Side-chain swaps in an antibody against a DUF2642 protein

A lysine near the target's C-terminus, ringed by antibody glutamates, is the most distinctive residue of this site. It belongs to a DUF2642 domain-containing protein from Paenibacillus albiflavus, and the binder is an antibody Fv. All structures and binding outcomes here are computed, not measured.

Target: MLKRHVTLQQAAVDGKKLHIICKDRRTVIGVAERYEDGYVKIRHNDRVTYILFTDIDKIYNIKQKPY

Starting design: VH: QVQLPESGPRLVKPSETLSLTCSVSGESISSGNYEWTWIRQHPGKGLEWIGNIYYNGNTEYSPSLKTRLTISIDTSKNQFYLRLNSATAADTAVYYCARENLNDDGVDVPNYGMDVWGQGTTVTVSS VL: DIVMTQSPLSLPVTPGEPASISCRSSQSHPYPNVLLPVDWYLQKPGQSPQLLIYLIEYRYSGVPDRFSGSGSGTYFTLKISRVEAEDVGVYYCMQGLENPYTFGQGTKVEIK

In silico complex, binder last:
Amino acid sequence: MLKRHVTLQQAAVDGKKLHIICKDRRTVIGVAERYEDGYVKIRHNDRVTYILFTDIDKIYNIKQKPY
Amino acid sequence: QVQLPESGPRLVKPSETLSLTCSVSGESISSGNYEWTWIRQHPGKGLEWIGNIYYNGNTEYSPSLKTRLTISIDTSKNQFYLRLNSATAADTAVYYCARENLNDDGVDVPNYGMDVWGQGTTVTVSS
Amino acid sequence: DIVMTQSPLSLPVTPGEPASISCRSSQSHPYPNVLLPVDWYLQKPGQSPQLLIYLIEYRYSGVPDRFSGSGSGTYFTLKISRVEAEDVGVYYCMQGLENPYTFGQGTKVEIK
Repeated sequence: MLKRHVTLQQAAVDGKKLHIICKDRRTVIGVAERYEDGYVKIRHNDRVTYILFTDIDKIYNIKQKPY
Repeated sequence: QVQLPESGPRLVKPSETLSLTCSVSGESISSGNYEWTWIRQHPGKGLEWIGNIYYNGNTEYSPSLKTRLTISIDTSKNQFYLRLNSATAADTAVYYCARENLNDDGVDVPNYGMDVWGQGTTVTVSS
Repeated sequence: DIVMTQSPLSLPVTPGEPASISCRSSQSHPYPNVLLPVDWYLQKPGQSPQLLIYLIEYRYSGVPDRFSGSGSGTYFTLKISRVEAEDVGVYYCMQGLENPYTFGQGTKVEIK
């Protein structure tokens, strides 16, 4: 639990692109923008998704497009 | 069917520039979902990443080659290019171009990696 | 640089038997519990490399389900549940996290 909070907080600070697999098998892919109150804010294109940290199964860090 | 044939001189003299073309057919090189990549394989050895280019012209180069390396793109010809200056015998290899799939934002079935490769072209650097 | 080290370098197999190839990275992802993006490629004799597995465990389209990938931290494995004659060639792992993107040295799979 503590390590996941630190990981998600660091990923959001660093703006890392994540491929997240949820426990219900949902896949969420995008740039971590904020981690607050147990939710990570993931931006993908013009939309955002908030994921509760306890819903997360796996996290991959993937390559960002070179804008 | 997407194909990535490589072309260019097979023999390059030491100190000269190694120049190759990758011609993309079956799709547009201007897609925002792909990078276009050069890989080489020395005789009897494994694979070495050289560099890549995005359709907007942004590049990444292997640090070991960066000072001699230029990768460029011509979207109107649907081609991208490798130039490696000051060639030496150590540059003798089979050169591949490849398509790297970057598209993962908001897609239901993510794809990553170099999923389409050219047939390879052998370049020998020799007197 | 992240170094990818494969084992074994040579793998003689009998058709119908399982095979396993390992790949070790010199570094893990700096964040706890975040997975390193590792891909697997096969280069059949006389051919260009082809993508088998991406992001450690996902089979590329058209790849038979006898191929599977797993791993975490610094240790990654490609398994072939029942080797077929068409599976011979050199297998490469690759890390896609940071420049320079690096391949393992290859594992030659051949029929004994």

Numbering runs sequentially along each chain, with no antibody scheme. Binder residues carry VH or VL, and all others are the target's.

That lysine, K63, forms salt bridges with VH E35, VH E60 and VH E100. VL Y31 lies against the target's helical region, while VL L35 pairs backbone to backbone with strand residue I59 and rests on Y60.

Round 1. Would VL P37D + VL Y58S be considered an affinity-maturing change?

Result: No, it erodes predicted affinity, and the starting design remains the current lead. VL P37 only grazes N61, while VL Y58 leans on H19. The variant cannot be placed reliably, so its contacts are unknown. Losing the aromatic ring or trading a rigid proline for a charge could each be responsible.

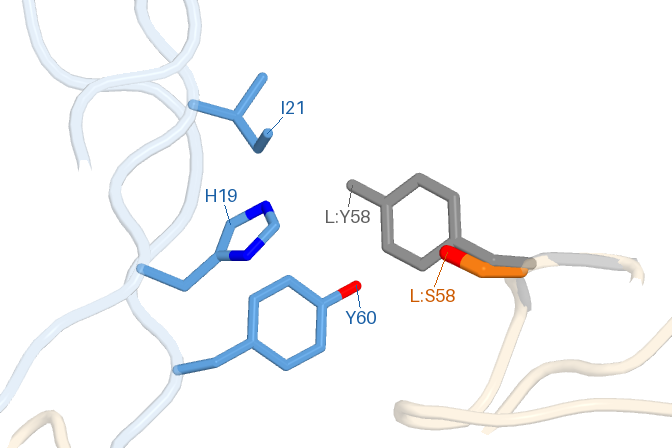
VL Y58S overlaid on the earlier pose near target H19, I21 and Y60, with the old side chain gray, the new one orange and target residues blue. In every panel, a dashed line is a polar contact in that particular model; the text goes by what most predictions agree on, which may be fewer bonds.

Round 2. Which bin fits VH N33D + VH V107S + VL N33D: stronger binder, weaker binder, or no change?

Result: A far stronger binder in the model, and it becomes the current lead. VH D33 turns a hydrogen bond with K65 into a salt bridge. VL D33, replacing a loosely engaged asparagine, settles against K3, R4 and T7 and forms a salt bridge with R4. VH position 107 has no steady contact either way. Matching acids to this basic surface plausibly helps, though no swap is isolated.

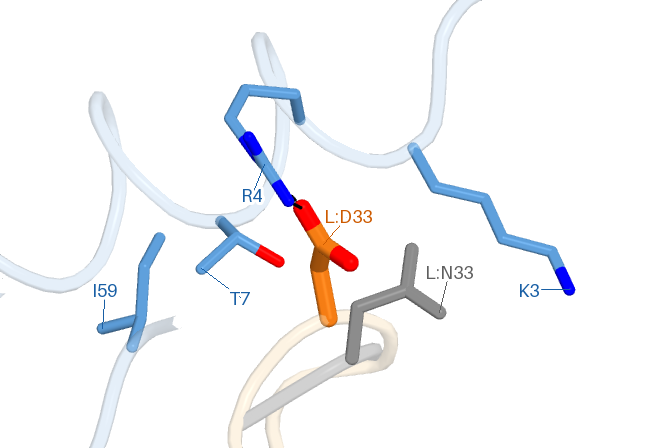
VL N33D beside target K3, R4, T7 and I59.

Round 3. What's the likely effect of VL D33G + VL Y58F?

Result: Likely no real change in predicted binding, so neither is kept. Glycine gives up the R4 salt bridge. Phenylalanine loses the hydrogen bond to H19 but lies against I21 and Y60. Neither polar contact seems essential, although new contacts, including a VL P32 backbone hydrogen bond to T7, may compensate.

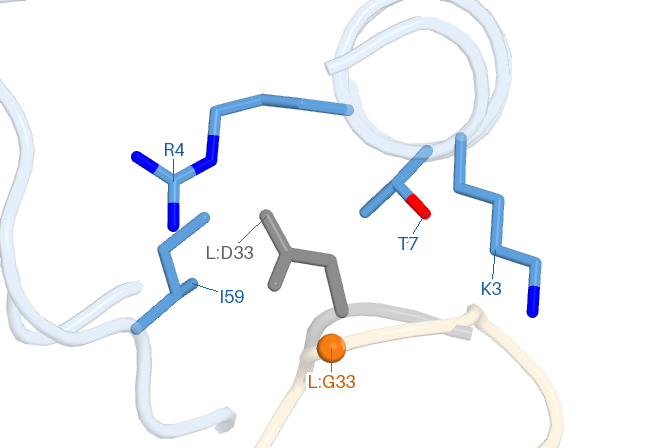
VL D33G beside target K3, R4, T7 and I59.

Round 4. Would VH E100D + VH N103D + VL L35Y mature affinity?

Result: No, predicted affinity stays about flat, and the current lead stands. The shorter VH D100 no longer reaches K63, a loss the remaining glutamates may cushion. VH position 103 loses a faint contact with K17. VL Y35, like leucine, rests on K58 and Y60 and keeps the backbone bond to I59.

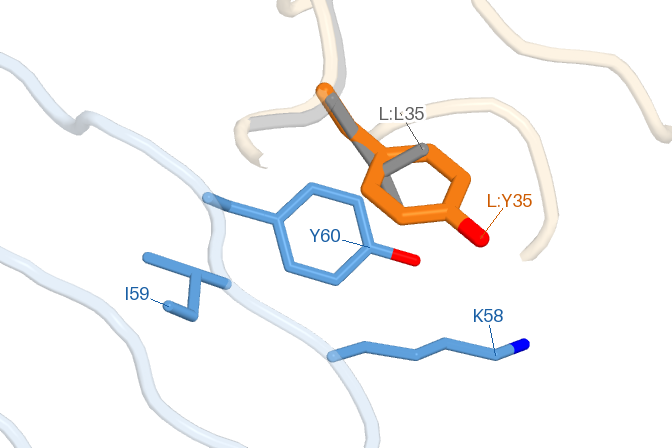
VL L35Y beside target K58, I59 and Y60.

Round 5. Does VH D105N + VL I56D sort as stronger binder, weaker binder, or no change?

Result: A stronger binder by prediction, and both swaps carry forward. VL D56 sits against Y60 as isoleucine did, and VH position 105 loses its slight touch on H44. Nearby, VH D104 gains packing with H44, and VL Y58 with H19. The swapped residues' own contacts do not explain the gain, which may come from their neighbours settling.

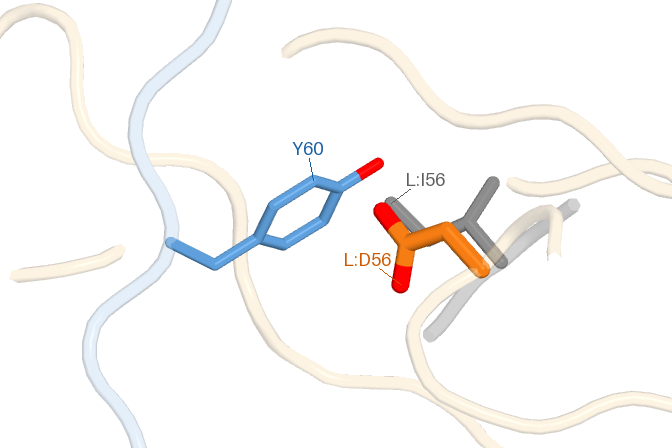
VL I56D beside target Y60.

Round 6. What's the likely effect of VH Y54W + VL L55Y + VL Y58S?

Result: Likely a large loss in predicted binding, so the set is dropped. VH W54 extends from P66 to K63 and K65, and VL Y55 adds I62 to its contacts with H19 and Y60. However, VL S58 lets go of H19 and I21, and VH L102 leaves K65. The added bulk apparently fails to offset these losses, or does harm itself.

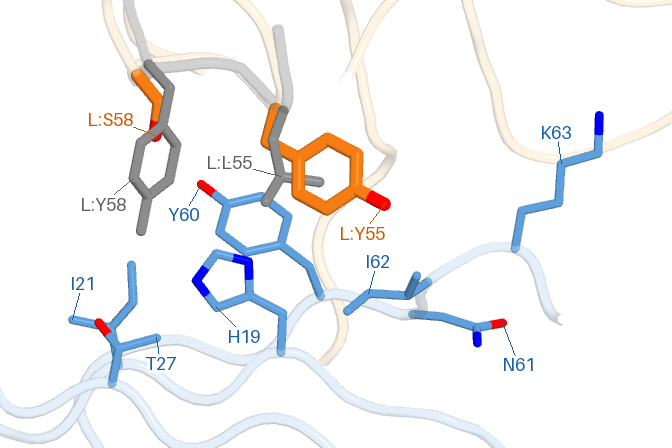
VL L55Y + VL Y58S near target H19, I21, Y60 and I62.

Round 7. Would VH E35P + VL Y58H count as affinity maturation?

Result: No, computed affinity falls, and the current lead holds. Proline removes a salt bridge to K63 and contact with P66. Histidine only skims H19, I21 and Y60, whereas tyrosine bonds to H19 and presses on it and I21. Either the missing charge or the smaller ring could account for the decline.

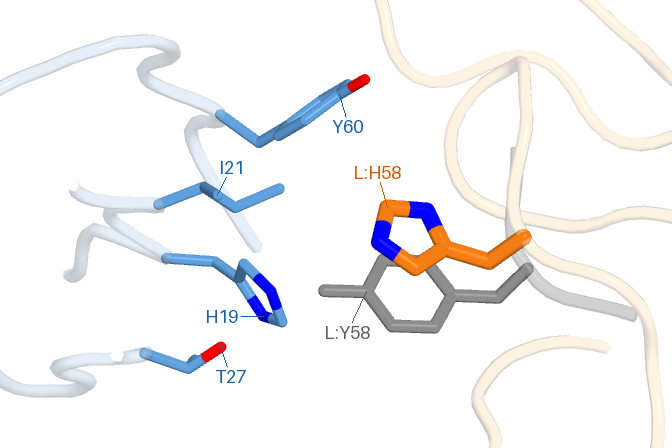
VL Y58H near target H19, I21, T27 and Y60.

Round 8. Where does VL Y31T + VL Y101Q belong: stronger binder, weaker binder, or no change?

Result: A far weaker binder as modelled, and it is set aside. VL Y31 spans T7, Q10, A11 and K16 and hydrogen-bonds to D14, but threonine reaches only T7. VL position 101 stays at the fringe of K63. Losing the long aromatic side chain along the helix is the likelier cause, though it is not tested alone.

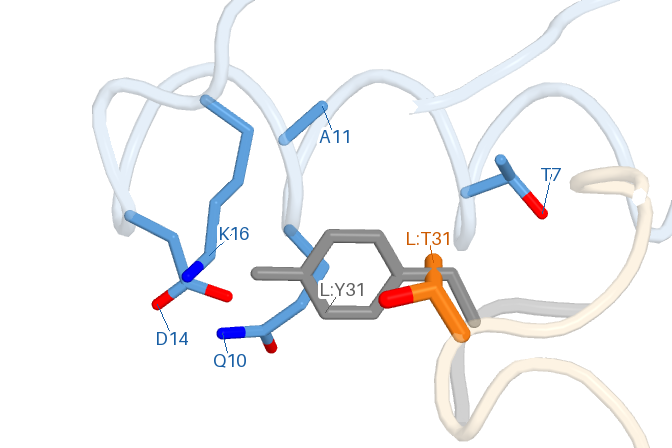
VL Y31T beside target T7, Q10, A11, D14 and K16.

Round 9. What's the likely effect of VL H29S + VL D33G + VL E57S?

Result: A loss in binding is predicted, and nothing carries forward. VL H29S removes a hydrogen bond to N61, VL D33G the R4 salt bridge, and VL E57S both the K58 salt bridge and a hydrogen bond to Y60. Since the glycine is tolerated in round 3, suspicion falls on the serines or on the accumulated losses.

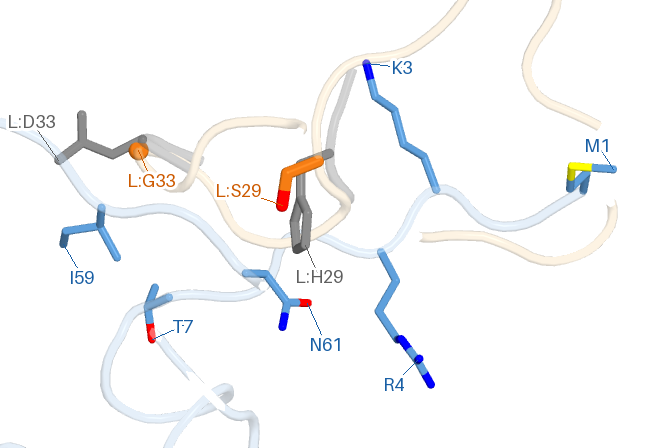
VL D33G + VL H29S near target K3, R4, T7 and N61.

Round 10. Is VH D108N + VH Y112F an affinity-maturing change?

Result: No, modelled affinity is about level, leaving the current lead in place. VH position 108 remains marginal near I29, and VH F112 preserves tyrosine's packing against I62, suggesting the ring suffices here. The salt bridge from VH E100 to K63 disappears, again without evident cost.

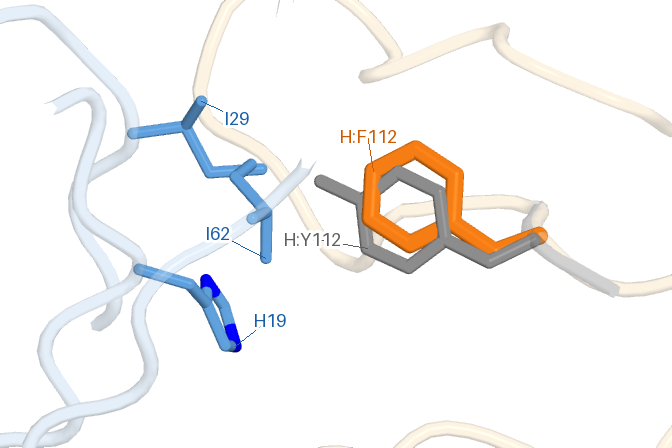
VH Y112F near target H19, I29 and I62.

Round 11. Stronger binder, weaker binder, or no change: which describes VH L102I + VL Y58I?

Result: A weaker binder by prediction, so it is not adopted. VH I102 lies against K65 just as leucine does, but VL I58 loses tyrosine's hold on H19 and I21. This suggests that a branched aliphatic group is a poor substitute for a flat ring on this stretch of strand.

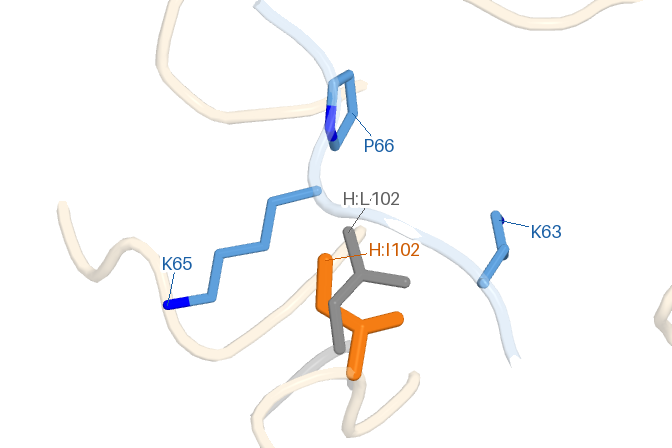
VH L102I near target K63, K65 and P66.

Round 12. What's the likely effect of VH Y112V + VL L35M + VL E57L?

Result: Likely a steep loss in computed binding, and the current lead stays. Valine falls short of I62. Methionine retains the I59 backbone bond and Y60 contact but leaves K58. VL L57 touches K58 yet cannot form glutamate's salt bridge or its bond to Y60. VH D33 also loses its K65 salt bridge, so the blame cannot be pinned on one swap.

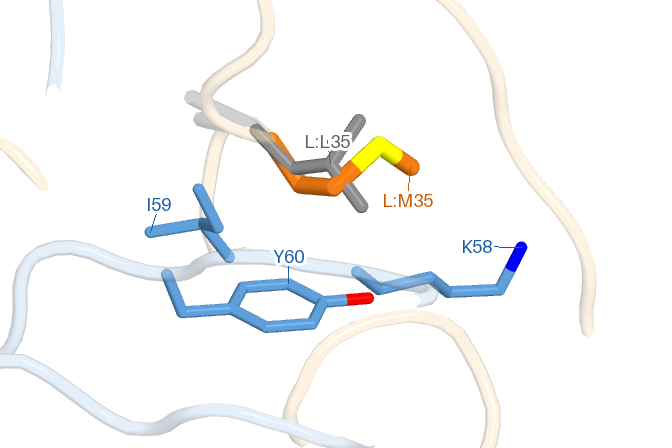
VL L35M beside target K58, I59 and Y60.

Round 13. Would VH D104R + VH Y112K + VL E57G mature affinity?

Result: No, predicted affinity erodes sharply, and the set is discarded. In the current lead, VH D104 pairs with K17 and contacts I29 and H44, VH Y112 covers I62, and VL E57 pairs with K58. The variant has no trustworthy placement to compare. Repulsion is a reasonable guess, since acids are removed and positive charges added opposite a lysine-rich surface.

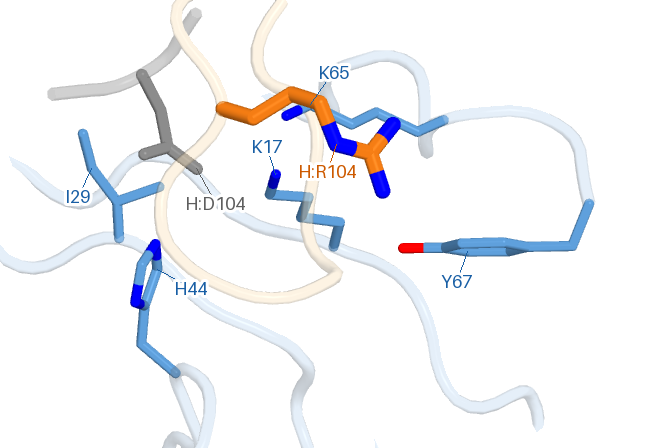
VH D104R overlaid on the earlier pose near target K17, I29, H44 and K65.

Round 14. Which bin takes VH N58D + VL L36I: stronger binder, weaker binder, or no change?

Result: A stronger binder in the prediction, and it becomes the current lead. VH D58 rests on P66, which asparagine only brushes, while VL position 36 stays peripheral to Y60. Elsewhere, VH Y112 gains hydrogen bonds to K17 and the K63 backbone. Another acid near the target's basic tail may help, but the swaps cannot be separated.

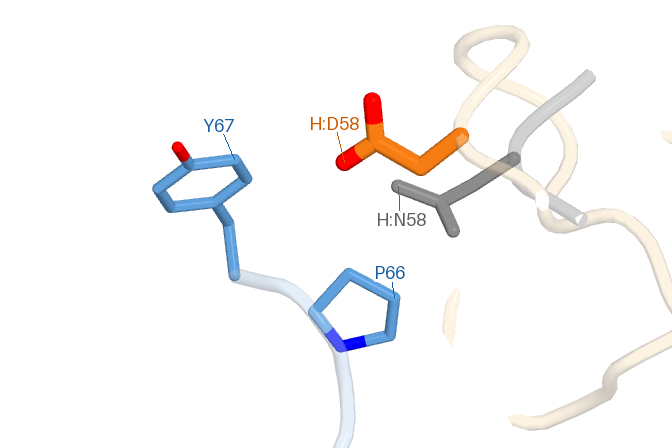
VH N58D beside target P66 and Y67.

Round 15. What's the likely effect of VH N103D + VL L35Y?

Result: Likely a large loss in predicted binding, so neither is kept. VH position 103 goes from no steady contact to grazing K65. VL Y35 keeps leucine's packing with K58 and Y60 and its backbone bonds to I59 and N61. VH Y112 loses packing with K63, but the contacts do not explain so large a drop. The same pair is neutral alongside VH E100D in round 4, so context appears to matter.

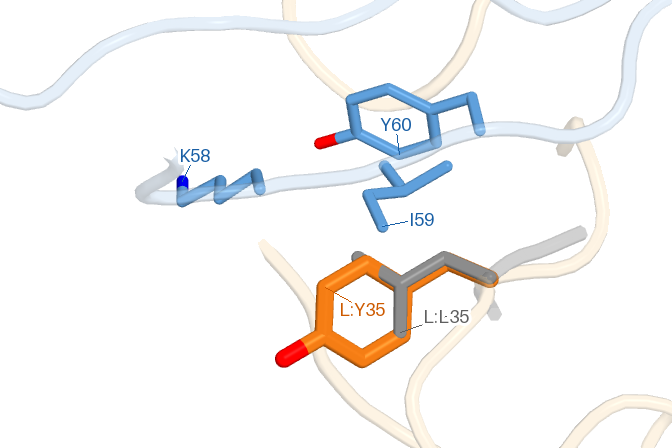
VL L35Y beside target K58, I59 and Y60.

The best design overall comes from round 14 and is predicted to bind far better than the start, with a confidently modelled interface. It carries VH N33D + VH N58D + VH D105N + VH V107S + VL N33D + VL L36I + VL I56D.

Final design: VH: QVQLPESGPRLVKPSETLSLTCSVSGESISSGDYEWTWIRQHPGKGLEWIGNIYYNGDTEYSPSLKTRLTISIDTSKNQFYLRLNSATAADTAVYYCARENLNDNGSDVPNYGMDVWGQGTTVTVSS VL: DIVMTQSPLSLPVTPGEPASISCRSSQSHPYPDVLIPVDWYLQKPGQSPQLLIYLDEYRYSGVPDRFSGSGSGTYFTLKISRVEAEDVGVYYCMQGLENPYTFGQGTKVEIK

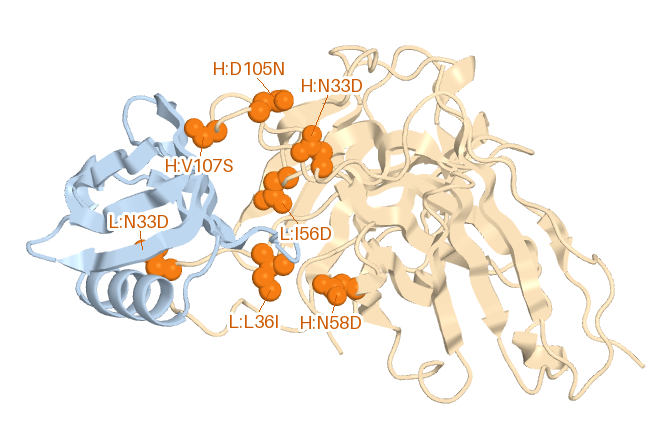
The whole final complex, with the target pale blue, the binder pale orange and side chains that differ from the start as orange spheres.

Against this target, the predictions favor acids facing its basic residues: VH D33 at K65, VH E35 and VH E60 at K63, VH D104 at K17, and VL D33 at R4. The salt bridges are not all equally important, since those of VH E100 and VL D33 can each go without clear cost. Aspartates also suit VH position 58 beside P66 and VL position 56 beside Y60.

They also favor aromatic rings: tyrosine at VL position 31 along the helix, and tyrosine or phenylalanine at VL position 58 near H19 and I21 and at VH position 112 over I62. Phenylalanine at VH position 112 is tested only before that tyrosine gains its hydrogen bonds. Along the strand from K58 to N61, the safest choices are VL L35 with its backbone pairing, VL H29 and VL E57, although the glutamate is not among the final model's main contacts.

Because every swap comes in company, these preferences are inferences. On that footing, the predictions argue against shrinking the aromatic residues, stripping several polar contacts at once, adding bulk merely to touch more of the target, and placing positive charge opposite its lysines.